The surface this binder covers on the ribosomal silencing factor RsfS, from Desulfomicrobiaceae, takes in several strands, the loops beside them and a helical stretch. It mixes hydrophobic side chains with charged ones and exposed backbone. The binder is a 67-residue miniprotein with two helices.

Target sequence: MENKMQEIVAWLDGKKGQDIVAMDVSGHTSLCDVVILVTALSARHAQAMAEDLGLYFRQHGWPVLGVEGMALGEWVLLDGGDVVVHVFVDEVRQRYNLEGMYAQAPRLWPRP

Starting binder: MSEERRRRRREIRENIAEVFEDLENILEELEEEGEEEDEEERRELEQLFEQLQDLLELFFEARERRR

The two are predicted to dock like this:
Amino acid sequence: MENKMQEIVAWLDGKKGQDIVAMDVSGHTSLCDVVILVTALSARHAQAMAEDLGLYFRQHGWPVLGVEGMALGEWVLLDGGDVVVHVFVDEVRQRYNLEGMYAQAPRLWPRP
Amino acid sequence: MSEERRRRRREIRENIAEVFEDLENILEELEEEGEEEDEEERRELEQLFEQLQDLLELFFEARERRR
Repeated sequence: MENKMQEIVAWLDGKKGQDIVAMDVSGHTSLCDVVILVTALSARHAQAMAEDLGLYFRQHGWPVLGVEGMALGEWVLLDGGDVVVHVFVDEVRQRYNLEGMYAQAPRLWPRP
Repeated sequence: MSEERRRRRREIRENIAEVFEDLENILEELEEEGEEEDEEERRELEQLFEQLQDLLELFFEARERRR
């Protein structure tokens, strides 16, 4: 999981994703192991990055169980099974502060 | 792993998907009309985001059930 998380983070950074945060949620839920947050530069960037992220997962043989929010691209959720990725525009990320929800989970990225 | 875990996961995920659909419909209407949020629309949006946060929290805290 650590290597998978690091690969995804590096990939998101390469796609110009901003403010990438990864958290180990395996101590809090059995439904996934890692949650990743990333900010896109625009709704269109979020849509493109989420679409490409799905292809990237499939290329690695990682599941993609579902994608929500693609229509407007302001908050896109990619459900990868063991890893869930949230892609936001900055306004939405700031307004709804999901990082607070995950504050109890150990931070995997950035390194504490 | 278990069928029970997968079923619970799917149920929460379906509810999340439903809230995302509702949220996107409201946001699309606001963009098309070019209107500022009024108090009713703001309240509706806040309720949907609260539902989404509750569902994500449920997903985040979905530990094994205890008897």

All the structures and binding outcomes here are computed, and none is measured. In each round, a script makes replacements in the working design, the best binder so far, and the variant is compared with it.

Would valine in place of both Leu27 and Phe60 be expected to raise or lower binding?

Prediction: raise it, most likely. On the first helix, Val27 keeps leucine's contact with the target's Leu72. On the second, Val60 still meets the target's Tyr102 and adds Val25, while binder Glu46 gains a salt bridge to target Arg95. Compact hydrophobic side chains seem sufficient here, though neither can take sole credit. Both join the working design.

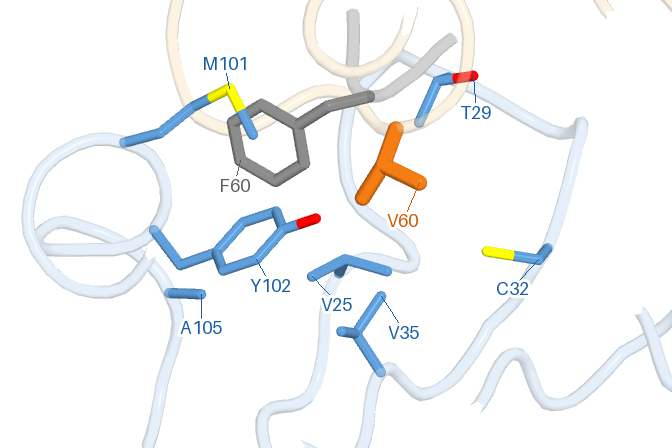
Valine in place of Phe60 near target Val25 and Tyr102, with the old side chain gray, the new one orange and the target's residues blue. Throughout, dashed lines are the polar contacts of just the one model drawn; the text follows the consensus of the predictions, so the two can differ.

Do arginine in place of Phe20, histidine in place of Glu24 and tryptophan in place of Phe49 favor binding or disfavor it?

Prediction: they strongly disfavor it, and no reliable bound arrangement emerges. Phe20 lies against the target's Glu68, Gly69, Trp75 and Leu77, Glu24 against Ala71 and Leu72, and Phe49 against Trp75 and Tyr96. A charge or a larger ring could upset this packing, but the effects cannot be separated.

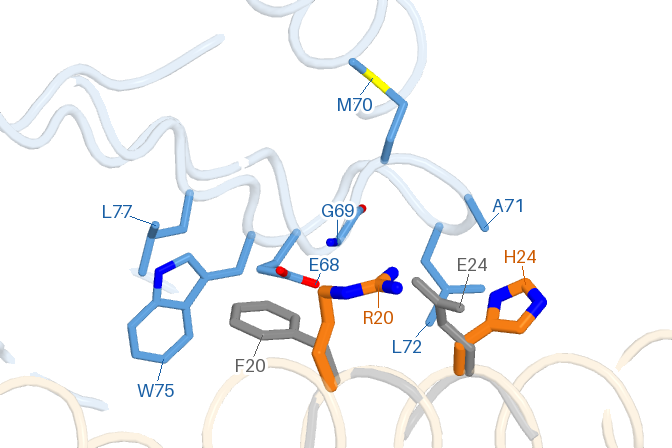
Arginine in place of Phe20 and histidine in place of Glu24, overlaid on the working design's pose near target Glu68, Leu72 and Trp75.

Do arginine in place of Glu24 and methionine in place of Leu58 cost us anything?

Prediction: yes, a great deal of binding, and the model cannot place the binder with confidence. Leu58, on the second helix, only grazes the target's Leu31. That makes the charge reversal beside target Ala71 and Leu72 the likelier cause, though it is not tested alone.

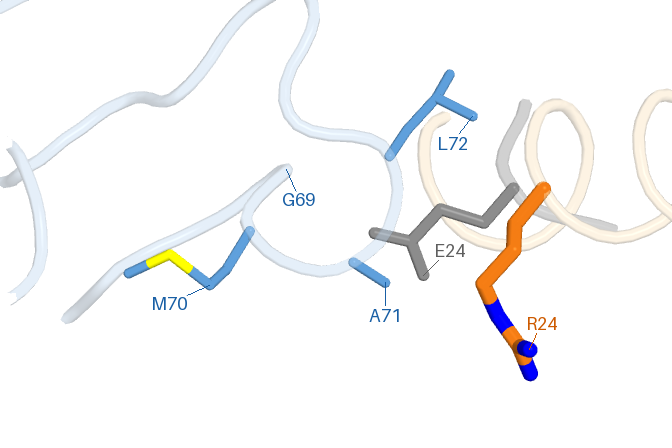
Arginine in place of Glu24, beside target Ala71 and Leu72.

If a variant with tyrosine in place of Phe20 were built, would it beat the working design?

Prediction: most likely, yes. The ring keeps the target's Glu68, Gly69 and Leu77, and now hydrogen-bonds to the backbone of Trp75. Tyrosine plausibly suits this spot because it adds a hydroxyl while keeping a flat packing face. Binder Arg42 also gains a salt bridge to target Glu74, although Leu56 loses target Met101. Tyr20 is carried forward.

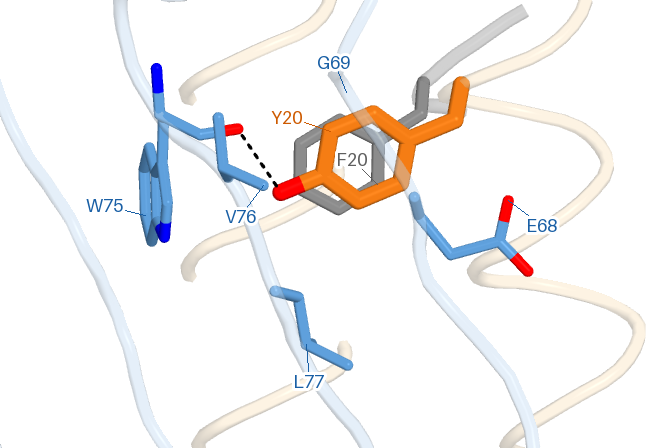
Tyrosine in place of Phe20, among target Glu68, Gly69, Trp75 and Leu77.

Should phenylalanine in place of Tyr20, aspartate in place of Glu24 and glutamine in place of Leu56 raise or lower binding?

Prediction: lower it sharply, leaving no dependable complex. The variant gives up the hydroxyl at 20, shortens the side chain beside target Ala71, and puts a polar group where Leu56 meets target Trp75 and His86. Earlier designs dock with Phe20, so that reversal alone probably does not explain the collapse.

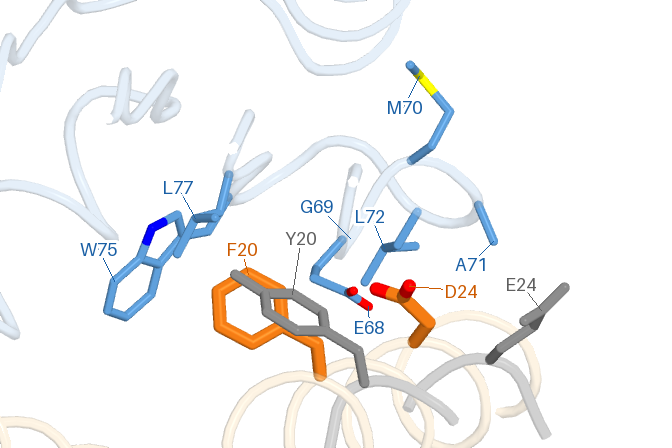
Phenylalanine in place of Tyr20 and aspartate in place of Glu24, near target Gly69, Ala71 and Trp75.

Is binding favored or disfavored by tyrosine in place of Gln53 and glycine in place of Phe59?

Prediction: heavily disfavored. On the second helix, Tyr53 trades glutamine's hydrogen bond to the backbone of target Tyr96 for broader packing across Tyr96, Leu98 and Met101. Gly59 loses phenylalanine's hold on the target's Thr29, Leu31 and Cys32, and binder Val60 leaves target Tyr102. Glycine also tends to weaken helices, which makes it the stronger suspect.

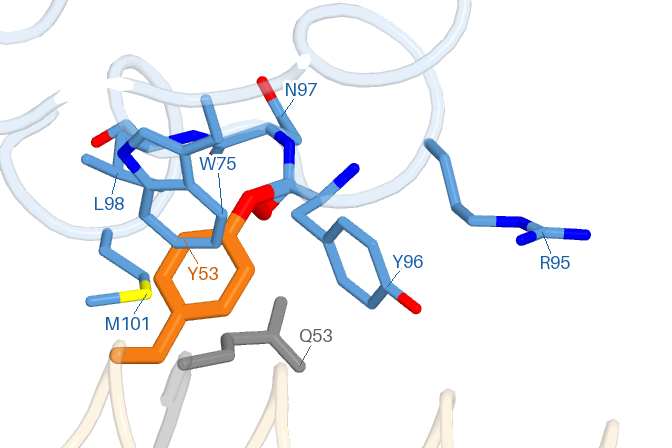
Tyrosine in place of Gln53, near target Tyr96, Leu98 and Met101.

Is there a cost to arginine in place of Tyr20, serine in place of Leu23 and isoleucine in place of Val27?

Prediction: yes, a severe loss of binding, with no trustworthy docking. Leu23 and Val27 both lean on the target's Leu72, and small, polar serine would cover it poorly. Arginine again removes the ring at 20, though once more alongside other replacements.

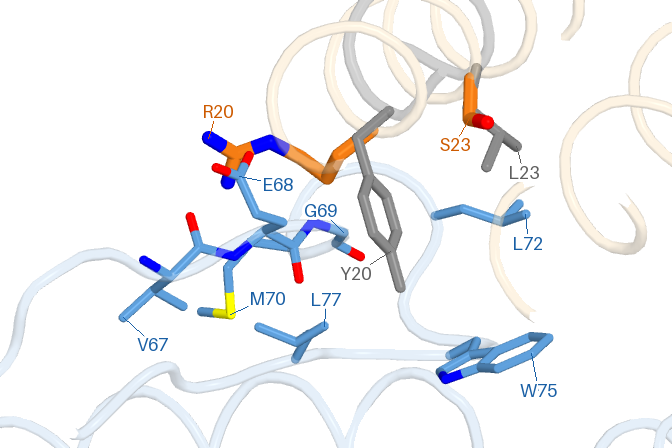
Arginine in place of Tyr20 and serine in place of Leu23, overlaid on the working design's pose near target Glu68, Leu72 and Trp75.

Would a binder with methionine in place of Phe59 and tyrosine in place of Val60 outdo the working design?

Prediction: probably not; it would fall far short. Met59 keeps the target's Thr29 and Leu31 but loses Cys32, which Tyr60 picks up alongside Tyr102. Farther off, binder Arg5 loses its hydrogen bond to target Ser30, and Arg13 its salt bridge to target Glu68. The bulkier ring at 60 may change how the whole binder sits.

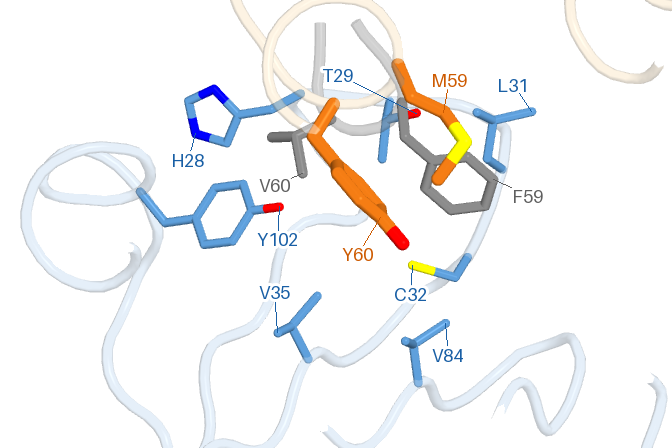
Methionine in place of Phe59 and tyrosine in place of Val60, near target Leu31, Cys32 and Tyr102.

Would tyrosine in place of Leu23, aspartate in place of Glu61 and glycine in place of Ala62 raise or lower binding?

Prediction: lower it, by a wide margin. Tyr23 keeps the target's Leu72 and adds a hydrogen bond to Glu74, while Asp61 and Gly62 only skim His28 and Thr29. Binder Arg13 loses target Glu68. Aspartate and glycine both form helices less readily than the residues they replace, which may outweigh the new bond.

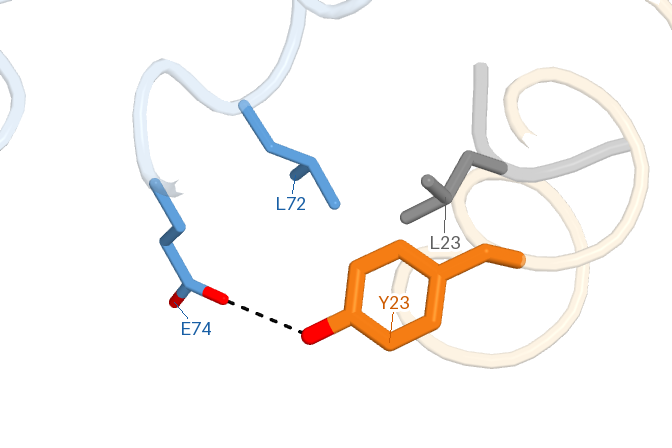
Tyrosine in place of Leu23, beside target Leu72 and Glu74.

Do aspartate in place of Glu46 and tyrosine in place of both Gln53 and Arg63 favor binding or disfavor it?

Prediction: they favor it. Asp46 preserves the salt bridge to the target's Arg95 and the backbone hydrogen bond to Tyr96. Tyr53 again spreads over target Tyr96, Leu98 and Met101, suggesting that Gly59 was the trouble in their earlier pairing. Where Arg63 has no stable contact, Tyr63 lies along the target's Gly27, His28 and Thr29 and hydrogen-bonds to the backbone of Ser26.

The binder also shifts, and its Arg5 gains a salt bridge to target Asp33. The credit belongs to the set, and all three enter the working design.

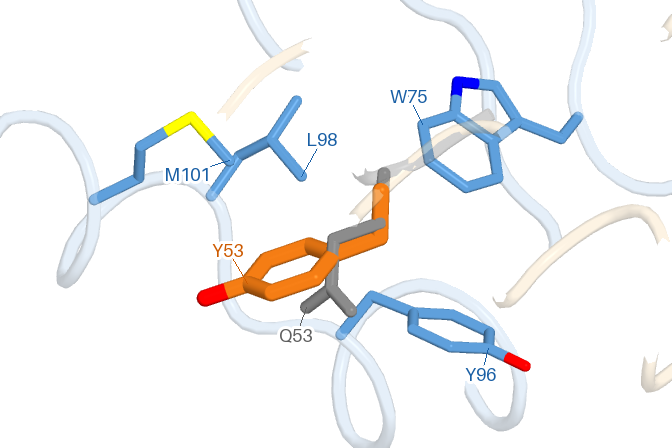
Tyrosine in place of Gln53, with target Trp75, Tyr96, Leu98 and Met101.

Does leucine in place of Glu57 cost us any binding?

Prediction: yes, a lot. Leucine settles against the target's Met101, which glutamate only brushes. Yet on the other helix, Arg9 loses its bonds to target Asp79 and Gly81, and Arg5 its packing with Ser30. The local gain seems to come at the expense of distant polar anchors.

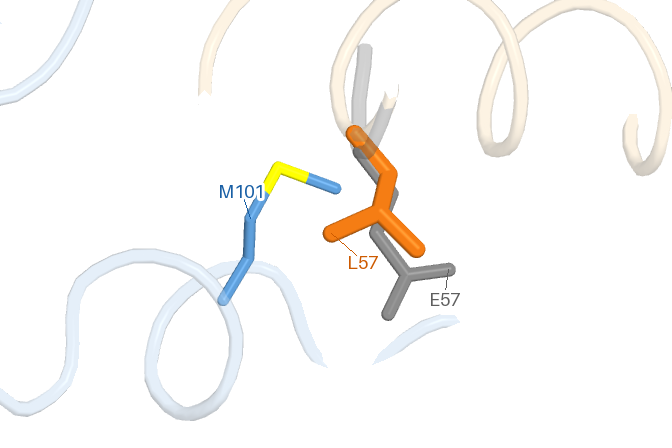
Leucine in place of Glu57, next to target Met101.

Built with alanine in place of Arg9 and leucine in place of Phe49, would the binder beat the working design?

Prediction: probably not; it would trail badly, with no credible bound position. Arg9 pairs with the target's Asp79 and hydrogen-bonds to the backbone of Leu31 and Gly81. Phe49 nestles among target Leu72, Glu74, Trp75, Val92 and Tyr96. Both helices likely lose a foothold at once.

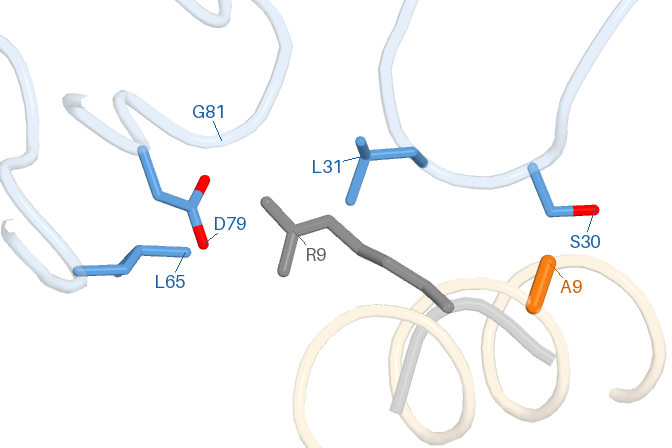
Alanine in place of Arg9, overlaid on the working design's pose near target Leu31, Asp79 and Gly81.

Are alanine in place of Arg9 and serine in place of Glu21 expected to raise or lower binding?

Prediction: lower it steeply. Ala9 has only slight contact with the target's Ser30 and Leu31, and binder Arg13 leaves target Glu68 while gaining a bond to the backbone of Leu31. Neither residue at 21 steadily touches the target, so the contacts do not explain any part serine plays.

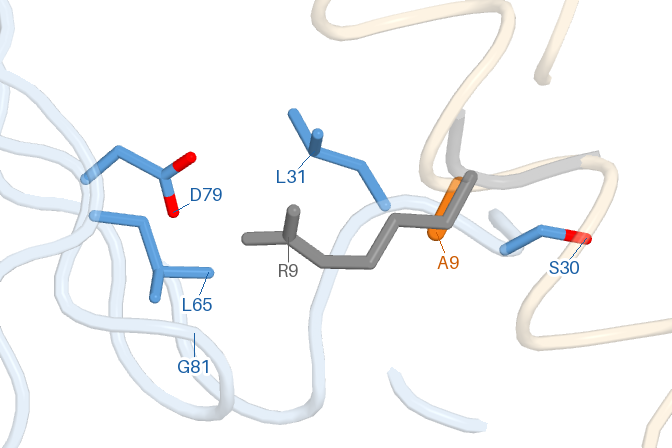
Alanine in place of Arg9, near target Ser30, Leu31 and Asp79.

Do glutamate in place of Arg5 and glycine in place of Phe59 help binding or hinder it?

Prediction: they hinder it greatly. Glu5 loses arginine's salt bridge to the target's Asp33 and its hydrogen bond to the backbone of Cys32, and binder Arg9 loses target Asp79. An acid probably suits this acidic neighborhood poorly. Phe59 by now only grazes target His28, so any harm from glycine may come through the helix itself.

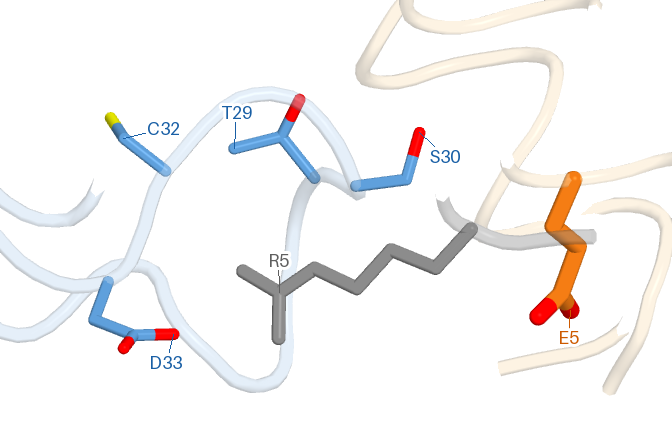
Glutamate in place of Arg5, near target Ser30, Cys32 and Asp33.

Does threonine in place of Ser2 cost us anything?

Prediction: no; binding holds at about the same level. Neither of these similar side chains, at the start of the first helix, makes lasting contact with the target. The working design keeps serine.

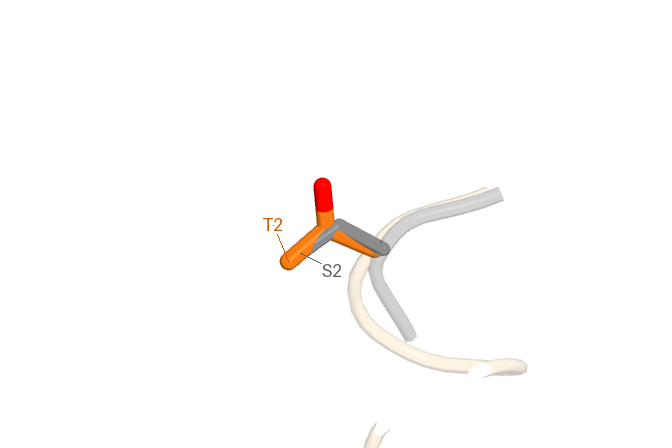
Threonine in place of Ser2, with no target residue close enough to draw.

Would alanine in place of Arg9, on its own, beat the working design?

Prediction: probably not; it would fall short. The bonds to the target's Asp79, Leu31 and Gly81 vanish. Binder Arg13 takes over those to the backbone but abandons target Glu68. This isolates the value of Arg9, and the milder drop suggests that Leu49 and Ser21 each added harm when paired with Ala9.

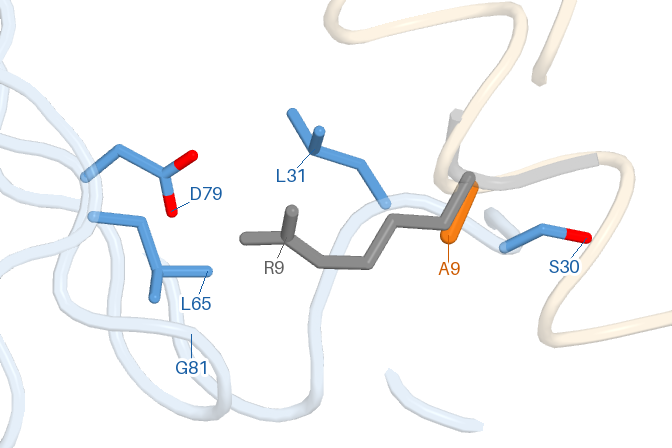
Alanine in place of Arg9, with target Ser30, Leu31, Asp79 and Gly81.

The best design overall comes from round ten and is predicted to bind far better than the start, with a confidently modelled interface. It carries Tyr20, Val27, Asp46, Tyr53, Val60 and Tyr63.

Final binder: MSEERRRRRREIRENIAEVYEDLENIVEELEEEGEEEDEEERRELDQLFEQLYDLLELFVEAYERRR

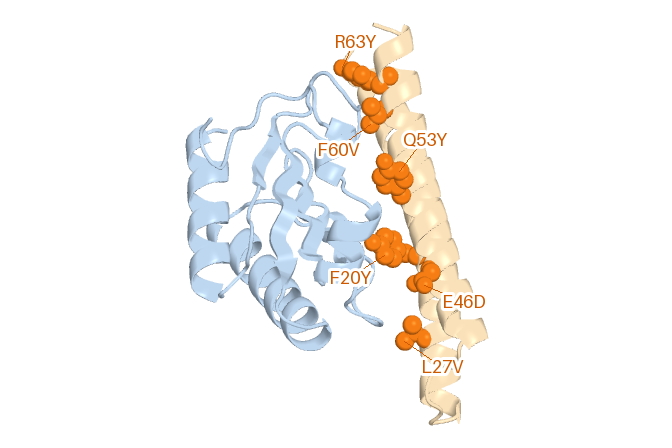
The final complex, with the target pale blue, the binder pale orange and the side chains that differ from the start as orange spheres.

For this target, the predictions favor arginines at binder positions 5, 9 and 13, facing the target's Asp33, Asp79 and Glu68, and tyrosine at 20 to reach the backbone of Trp75. They favor a hydrophobic center, with Leu23 and Val27 on the target's Leu72, and Phe49 and Leu56 on its Trp75. Along the second helix they favor an acid at 46 for target Arg95, tyrosine at 53 over Tyr96 and Met101, compact valine at 60 by Tyr102, and tyrosine at 63 along the His28 loop. Most of these preferences come from grouped replacements, so those for Arg9 and Tyr20 are the firmest.

The predictions argue against leucine at 57 and, more tentatively, against glycine in the second helix, arginine at 20, replacing Glu24 or making the hydrophobic center more polar. Above all, they disfavor gaining a local contact while loosening the arginine anchors.